A binder for this RimJ/RimL-family protein N-acetyltransferase from Lachnospiraceae must recognize a chemically mixed surface. The site spans helices, strands and loops, where nonpolar side chains that gain from burial lie among charged ones that are costly to strip of water. Here, variants of a nanobody are compared, each candidate being built on the best design so far, the incumbent, and judged against it. All structures and binding effects are computed, not measured.

The target sequence is: MNHNFVAENDKIRIKPMTDEESEQYRLLRNRKDNAPFFFTSITITKEMQRKWFEKYLCDDSQLMFSIYEKATDAFIGGVSIYGVNTKKGEAEVGRIIIDKEIASGKYYGAQSIELVSEVAKNELGLKSLYASIYSSNIPSLKAFRDAGYKDEEIKDNITKVRIEL

The starting nanobody is: EVQVVESGGGLVQPGGSLRLSCAASGFTFTNLNDAMGWYRQAPGNQHERVAIIFEFGFIDYPDSVKGRFTISRDNAKNTGYLQMNSLKSEDTAVYYCATSRDLNDPGDVVYWGQGTQVTVSS

Co-folded model of the target and the binder:
Amino acid sequence: MNHNFVAENDKIRIKPMTDEESEQYRLLRNRKDNAPFFFTSITITKEMQRKWFEKYLCDDSQLMFSIYEKATDAFIGGVSIYGVNTKKGEAEVGRIIIDKEIASGKYYGAQSIELVSEVAKNELGLKSLYASIYSSNIPSLKAFRDAGYKDEEIKDNITKVRIEL
Amino acid sequence: EVQVVESGGGLVQPGGSLRLSCAASGFTFTNLNDAMGWYRQAPGNQHERVAIIFEFGFIDYPDSVKGRFTISRDNAKNTGYLQMNSLKSEDTAVYYCATSRDLNDPGDVVYWGQGTQVTVSS
Repeated sequence: MNHNFVAENDKIRIKPMTDEESEQYRLLRNRKDNAPFFFTSITITKEMQRKWFEKYLCDDSQLMFSIYEKATDAFIGGVSIYGVNTKKGEAEVGRIIIDKEIASGKYYGAQSIELVSEVAKNELGLKSLYASIYSSNIPSLKAFRDAGYKDEEIKDNITKVRIEL
Repeated sequence: EVQVVESGGGLVQPGGSLRLSCAASGFTFTNLNDAMGWYRQAPGNQHERVAIIFEFGFIDYPDSVKGRFTISRDNAKNTGYLQMNSLKSEDTAVYYCATSRDLNDPGDVVYWGQGTQVTVSS
């Protein structure tokens, strides 16, 4: 959706993803160091990203955020809240891509999850957030657990985590 | 919970046609990042993707089936389809429907059906 939510801590800031930043996000997503984790291994083209972004702006169930490192003012990735269900007061967190060349060892994944969790509570009035993660994806599980998410269910090599807001 | 169920497999002669269905529940194909795909596995072979369709309209086929197979979706029925024409003996396999809720998430989870047998026999 077209939103104006921002949040920050002492290291990073999140803001609404712009069309220009969606191209930077596409480039990070298409890098070879991210490809092993995607279901399809399909390269996202500029045309695919533009078509997606046009529909995204009109979709009230989705929020995309750009992540900036405050010390350098550098774009370092993205994170999202999606599947917003106002009836149940819940949504999913994901689409977390962090530039490993800039951010390795800096714990920005967990911090980004914390910041979007704050937006979900304070700006969206949601009661909980969840994510479904392969149990073998140790870095992602660590990031969510460090952000205060708790295991809700483990089934068929999938760990579902949740935070109550 | 997300579930997918395939149907429409069977025995067919070479040159024949089949239409597979993939009924999904626990999510809708109206999410912009949703994808649905068809995969197949013959005995002794690896899984092969034979079609994928995204909610935003992108479709991809490998050369082995391009021009013979057509993927589609009916969002009102929450169902995807694979139309298979000009079937060959090498198309004999178990066909699996798979769905992904978010292709932009590197940790995205894929939900698989139980499979449906397609046999092409002269």

Numbering is sequential along each chain and follows no antibody scheme.

The first candidate changes I to L at position 52, in CDR2, and D to E at position 105, in CDR3. Binder I52 rests on target I42, and D105 lies against target G94 and R95. Predicted binding is about the same, and the starting design remains the incumbent. L52 only grazes the target, while E105 hydrogen-bonds to the backbone of target R95, so a polar gain may offset lost packing.

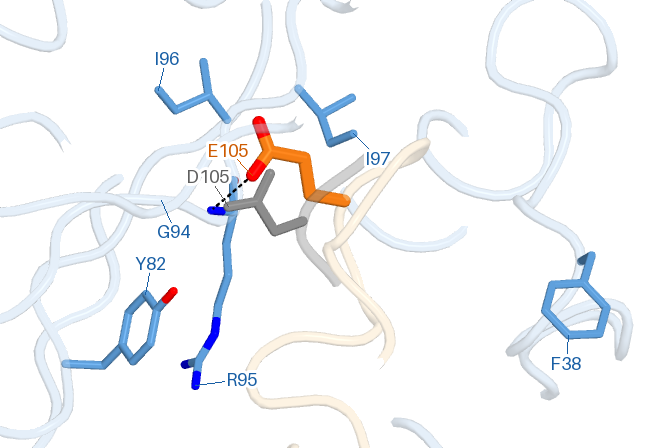
D to E at position 105, with the old side chain gray, the new one orange, and target residues including G94 and R95 blue. Dashes in these pictures mark polar contacts in a single prediction; the discussion ignores those that don't recur across predictions.

Next come F to Y at position 58, in CDR2, and R to P at position 101, in CDR3. The phenylalanine contacts target M48, and the arginine forms a salt bridge with target E92. The pair is predicted to weaken binding and is set aside. No reliable pose emerges. Proline removes a charge and restricts the backbone, a plausible cost that cannot be separated from the tyrosine's effect.

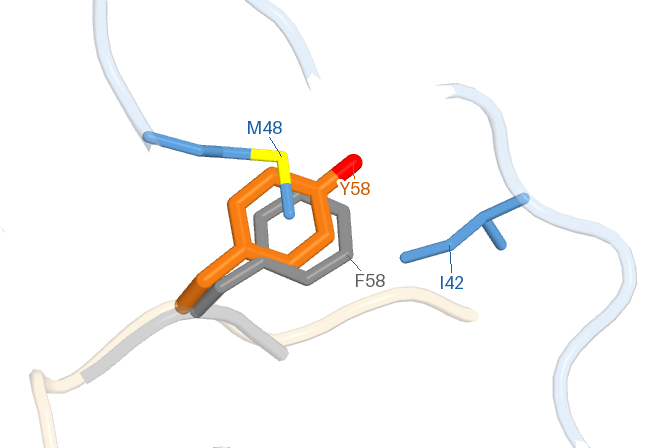
F to Y at position 58, with target I42 and M48.

In CDR1, L to K at position 32 replaces a leucine lying against target K55 and Y56. It comes with N to D at position 104, where the CDR3 asparagine touches target Y25 and hydrogen-bonds to it through its backbone. This candidate is disfavored by the calculation. Its placement is uncertain, but a lysine beside target K55 could be repelled.

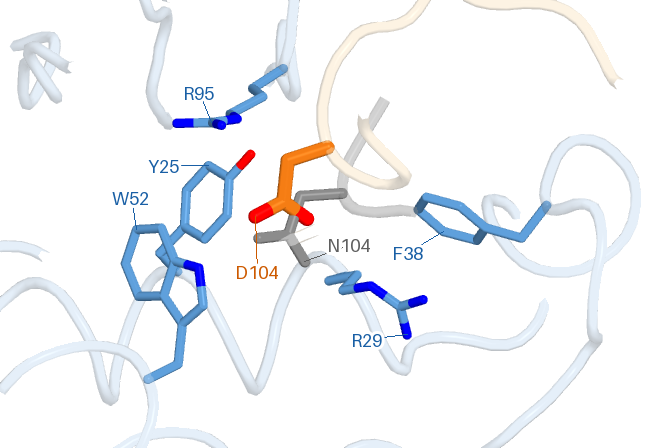
N to D at position 104, overlaid on the incumbent's pose, with target Y25 and R29.

Another candidate combines F to E at position 56, in CDR2, with V to T at position 109, in CDR3. The phenylalanine meets target W52, and the valine sits on the target's strand residues S132, I133 and I158. The result is expected to be a much weaker binder. It has no dependable pose, and the likely cost is making nonpolar contacts polar at either position or both.

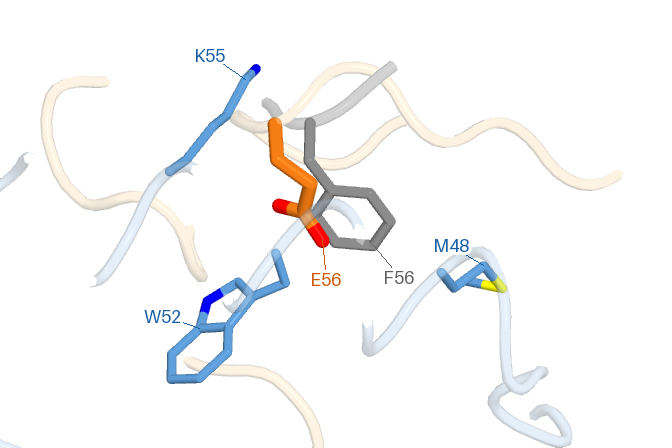
F to E at position 56, with target M48, W52 and K55.

Within CDR3, D to E at position 102 accompanies L to S at position 103. The aspartate pairs with target R95, while the leucine touches target T40 and bonds through its backbone to target R29. The calculation shows little preference, and the incumbent stays. E102 keeps the salt bridge and reaches target Y82, while binder S103 and I52 meet target F39. Conserving the charge may explain the tolerance.

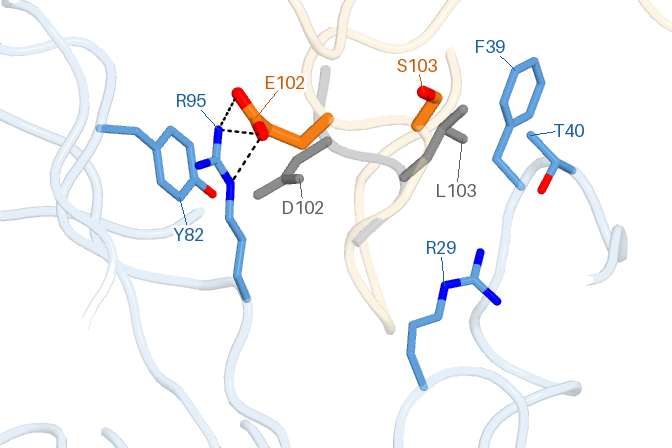
L to S at position 103 and D to E at position 102, with target F39, T40, Y82 and R95.

With I to S at position 52 comes G to N at position 107, in CDR3. The isoleucine covers target I42, whereas the glycine only skims the surface around target Y134 and N137. Binding is predicted to change little, so neither is kept. S52 has no lasting contact, but N107 hydrogen-bonds to target N137 and binder W112 meets target F38, perhaps in compensation.

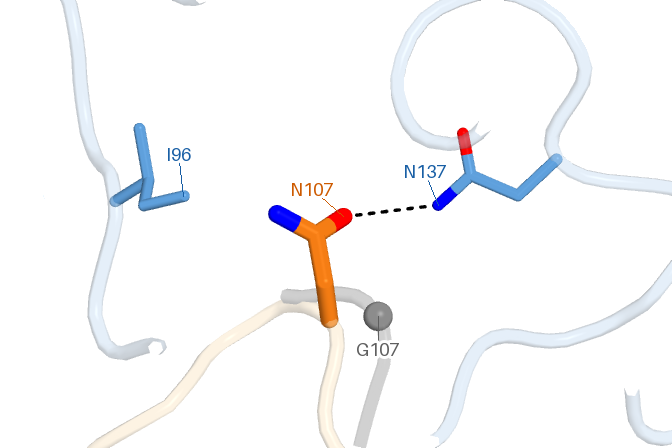
G to N at position 107, with target I96 and N137.

The next substitutions are N to G at position 31, in CDR1, and S to N at position 100, in CDR3. The asparagine brushes target Q62, Y82 and R95, and the serine has no steady partner. The pair is computed to be roughly neutral and is not retained. G31 grazes target Q62 and N100 stays unengaged, suggesting that little is lost or gained.

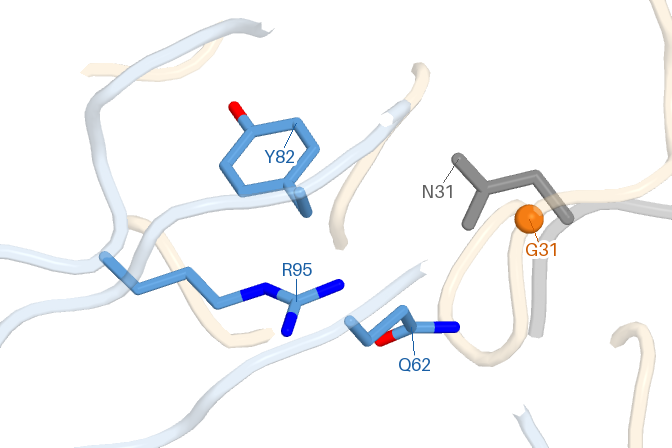
N to G at position 31, with target Q62, Y82 and R95.

A further candidate takes N to S at position 104 and D to K at position 105, altering the residues that contact target Y25 and target G94 and R95, respectively. It is predicted to improve binding and becomes the incumbent. S104 hydrogen-bonds to target R29 and touches target I44, while K105 lies against target I97. These contacts may outweigh the packing lost by binder I52 and P106, though neither substitution can be credited alone.

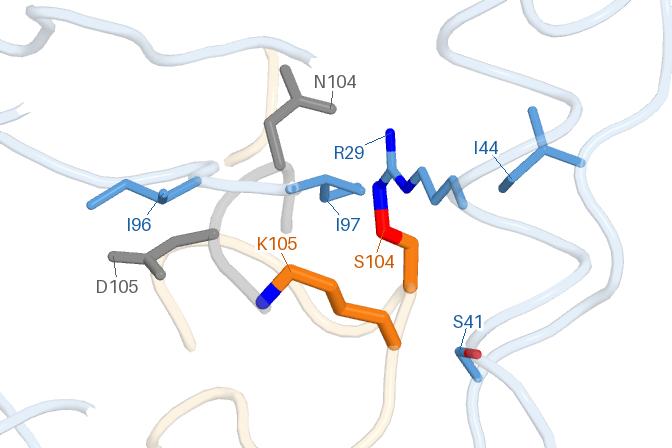
N to S at position 104 and D to K at position 105, with the old binder overlaid on the new pose beside target R29, I44 and I97.

On this background, S to T at position 104 is paired with D to S at position 108. Binder S104 engages target R29 and I44, and D108 scarcely reaches target Y134. The combination is computed to be unfavorable. T104 touches target R29 without the hydrogen bond, binder K105 lies against target R95, and binder E1 approaches target D156. The missing bond and the meeting of like charges may both contribute.

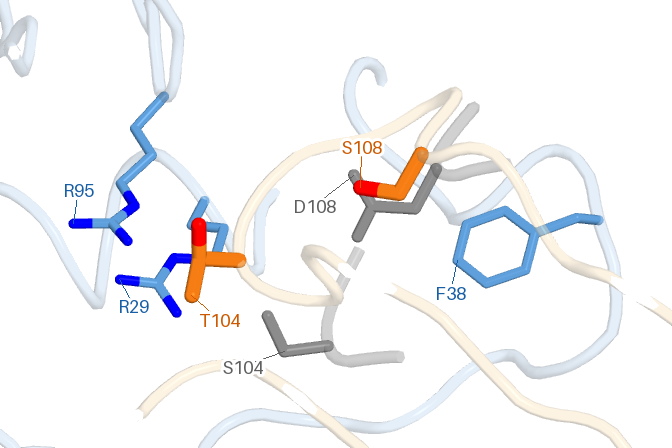
S to T at position 104 and D to S at position 108, with the old binder overlaid on the new pose beside target R29, F38 and R95.

Binder N33, in CDR1, hydrogen-bonds to target W52 and touches target R95, while Y111, in CDR3, covers target I158. Changing N to Y at position 33 and Y to H at position 111 is predicted to impair binding severely. The complex cannot be placed with confidence. Tyrosine may be too large for the asparagine's niche, and histidine may offer poorer nonpolar cover.

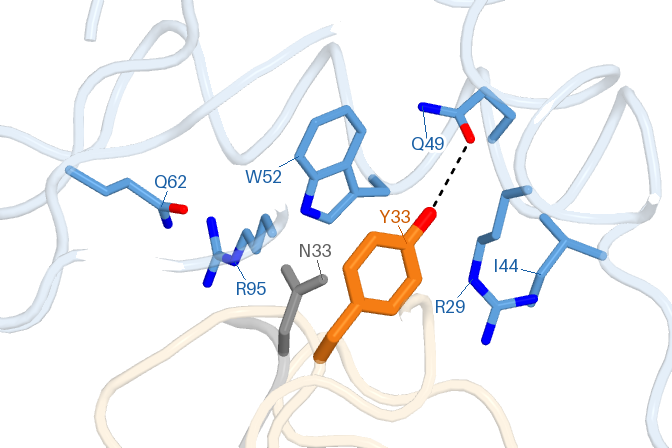
N to Y at position 33, with target W52, Q62 and R95.

Next, F to L at position 56 joins V to F at position 110. In the incumbent, F56 lies along the target helix at M48, K51 and W52, while V110 touches target F39 and bonds through its backbone to target Y134. The calculation strongly disfavors this candidate and yields no trustworthy pose. Both positions stay hydrophobic, which points to shape: a flat ring lost, a bulky one added, or both.

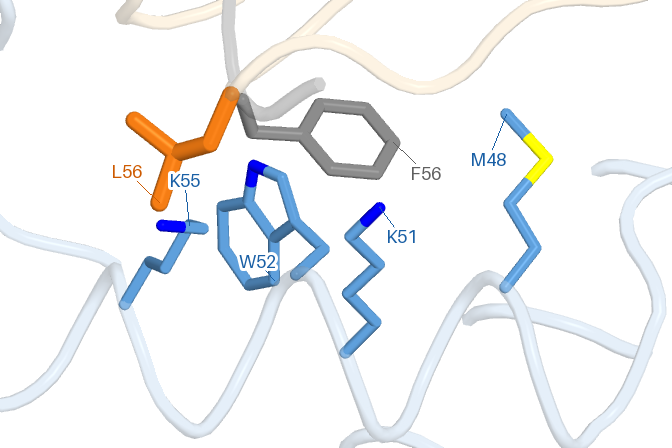
F to L at position 56, overlaid on the incumbent's pose, with target M48, K51 and W52.

The same helix-facing ring is replaced by F to D at position 56, together with G to R at position 57, where glycine lightly touches target K51. Binding is predicted to weaken greatly. Without a reliable structure the cause is conjecture, but aspartate cannot supply the ring's nonpolar surface, and arginine brings positive charge near a target lysine.

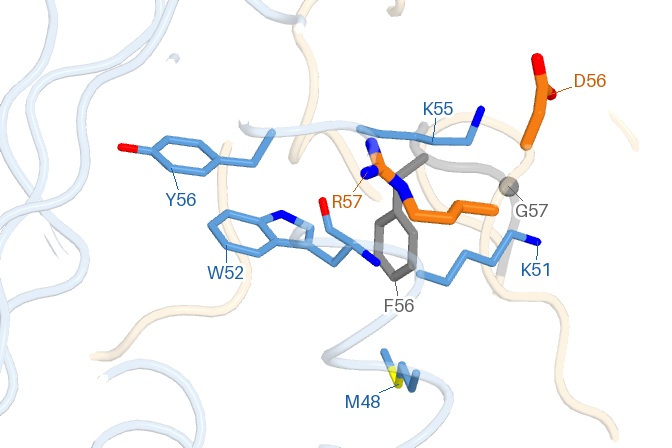
F to D at position 56 and G to R at position 57, overlaid on the incumbent's pose, with target K51, W52 and K55.

Another candidate carries L to H at position 32 and S to M at position 104. The leucine nestles among target W52, K55, Y56, D59 and Q62, and the serine bonds to target R29. It is expected to be a weaker binder. The pose shifts, leaving H32 on target D59 and M104 on target I44 and W52. Packing gained elsewhere apparently fails to repay the losses, which include the salt bridge from binder R101 to target E92.

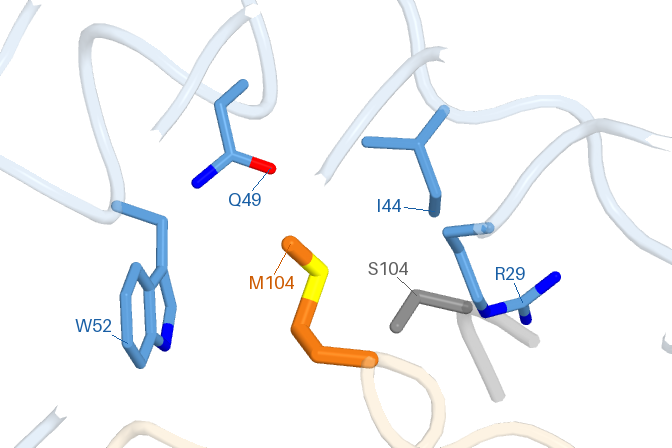
S to M at position 104, with the old binder overlaid on the new pose beside target R29, I44 and W52.

Then K to D at position 105 restores the starting residue, alongside D to S at position 108. Binder K105 rests on target I97, and D108 grazes target Y134. The calculation favors this candidate, making it the incumbent. D105 and S108 hardly touch the target, but binder N33 gains a hydrogen bond to target R95, while L32 leaves target W52. Direct contacts explain little, although an acid near target R95 may suit it better than a lysine.

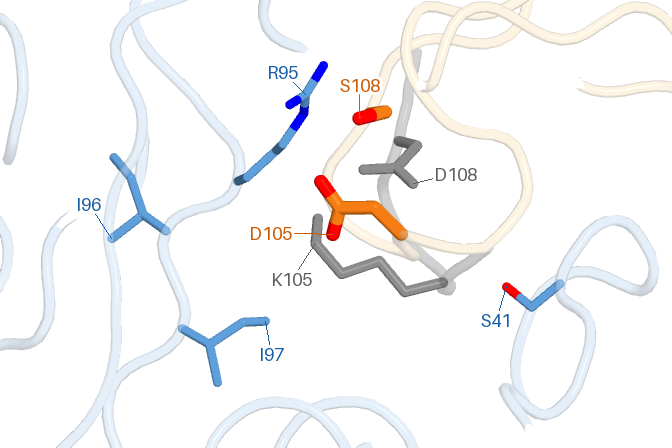
K to D at position 105 and D to S at position 108, with target R95, I96 and I97.

In CDR3, R to I at position 101 is combined with V to S at position 110. The arginine contacts target Y82 and pairs with target E92, while the valine touches target T40 and bonds through its backbone to target Y134. The change is computed to be highly unfavorable, with no convincing pose. Loss of the ion pair, the valine's packing or both may be responsible.

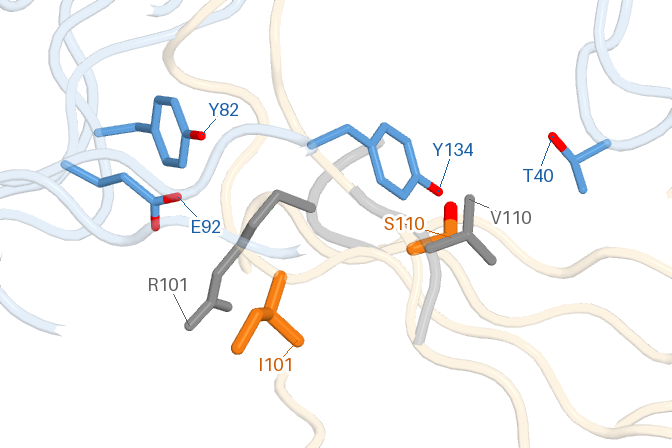
V to S at position 110 and R to I at position 101, overlaid on the incumbent's pose, with target T40, Y82, E92 and Y134.

The substitution S to T at position 104 now appears with G to R at position 107. The serine engages target R29 and I44, and the glycine has no persistent contact. Predicted to strengthen binding, this pair is carried forward. T104 keeps the hydrogen bond to target R29 and extends its packing to target M48, while R107 bonds to the backbone of target N34. Target I42 gains packing from binder I52 and a backbone-to-backbone bond with binder L103. Since threonine also appears in a disfavored candidate, any benefit probably depends on the surrounding loop.

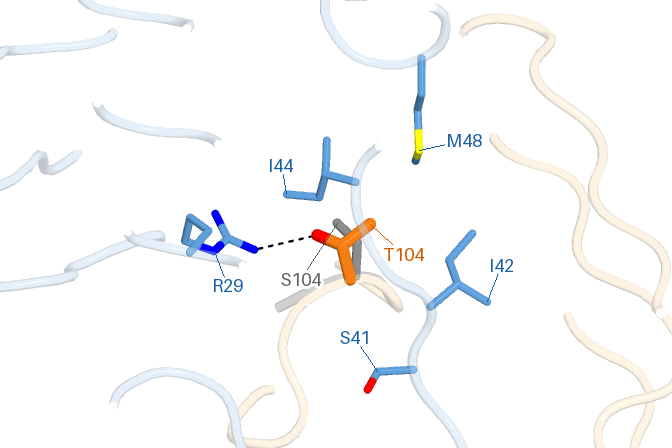
S to T at position 104, with target R29, I42, I44 and M48.

Next are L to N at position 32 and F to Y at position 56. The leucine touches target K55, Y56, D59 and Q62, and the phenylalanine covers target M48, K51 and W52. Together they are predicted to impair binding. N32 retains only target D59, and the new tyrosine moves along the helix to hydrogen-bond with target D59 and Q62. Binder E55 gains polar partners, but binder N33 loses target W52. The added bonds may not repay their desolvation and the lost packing.

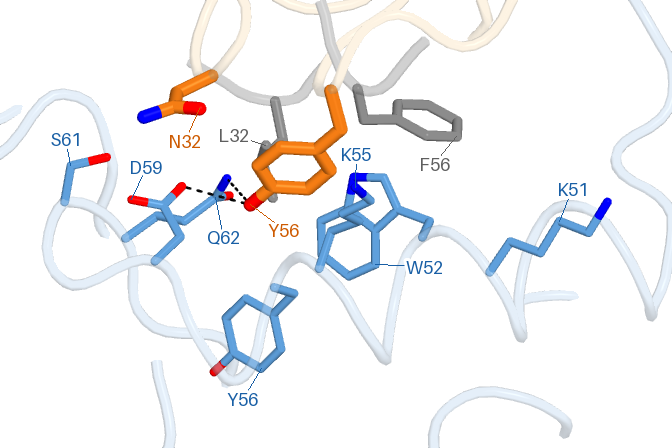
F to Y at position 56 and L to N at position 32, with target W52, K55, D59 and Q62.

A candidate with T to A at position 104 and R to N at position 107 replaces the threonine on target R29, I44 and M48 and the arginine bonded to target N34. Expected binding is about equal, and the incumbent stands. A104 still touches target I44 and bonds to target R29 through its backbone, while N107 bonds to target N137. These alternatives may balance the contacts lost at target I42 and Q62.

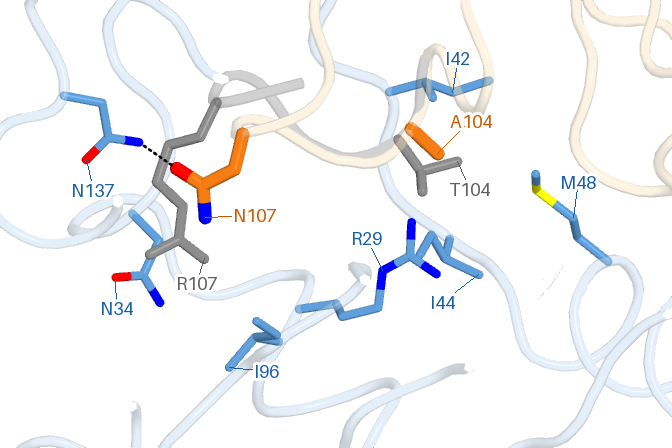
T to A at position 104 and R to N at position 107, with target R29, N34, I44 and N137.

The best design overall differs from the start by N to T at position 104, G to R at position 107 and D to S at position 108. It has a confidently modelled interface and is expected to be a much stronger binder than the start.

Its sequence is: EVQVVESGGGLVQPGGSLRLSCAASGFTFTNLNDAMGWYRQAPGNQHERVAIIFEFGFIDYPDSVKGRFTISRDNAKNTGYLQMNSLKSEDTAVYYCATSRDLTDPRSVVYWGQGTQVTVSS

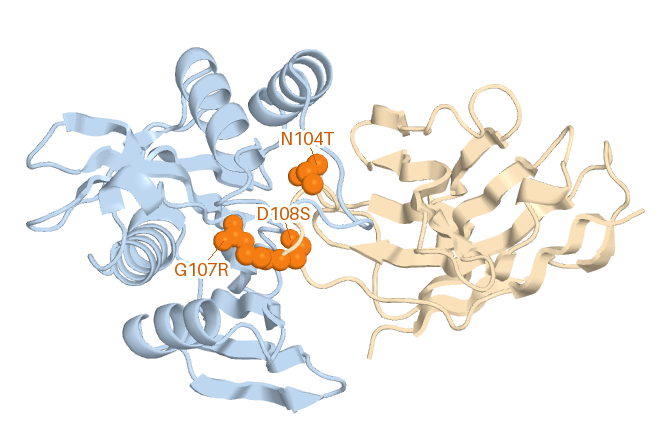
The whole final complex, with the target pale blue, the binder pale orange and side chains that differ from the start as orange spheres.

The predictions favor a binder that covers the target helix from M48 to Y56 with leucine at position 32, a compact hydrogen-bonding asparagine at 33, and phenylalanines at 56 and 58. Every candidate replacing F56 is disfavored, though each carries a second substitution. They also favor keeping binder R101, and V109, V110 and Y111 along the target strands near Y134 and I158, while framework Y39 and W112 cover target F39 and T40.

The room for predicted improvement lies in the middle of CDR3. Position 104 suits a small residue that can touch target I44 and hydrogen-bond to target R29, position 107 accepts a polar arginine or asparagine, and aspartate at 105 with serine at 108 is a favored combination. The calculations argue against exchanging fitted nonpolar contacts for charged or polar groups, and against added bulk at positions 33, 104 and 110. Because substitutions come in pairs, these preferences are firmer for combinations than for any single residue.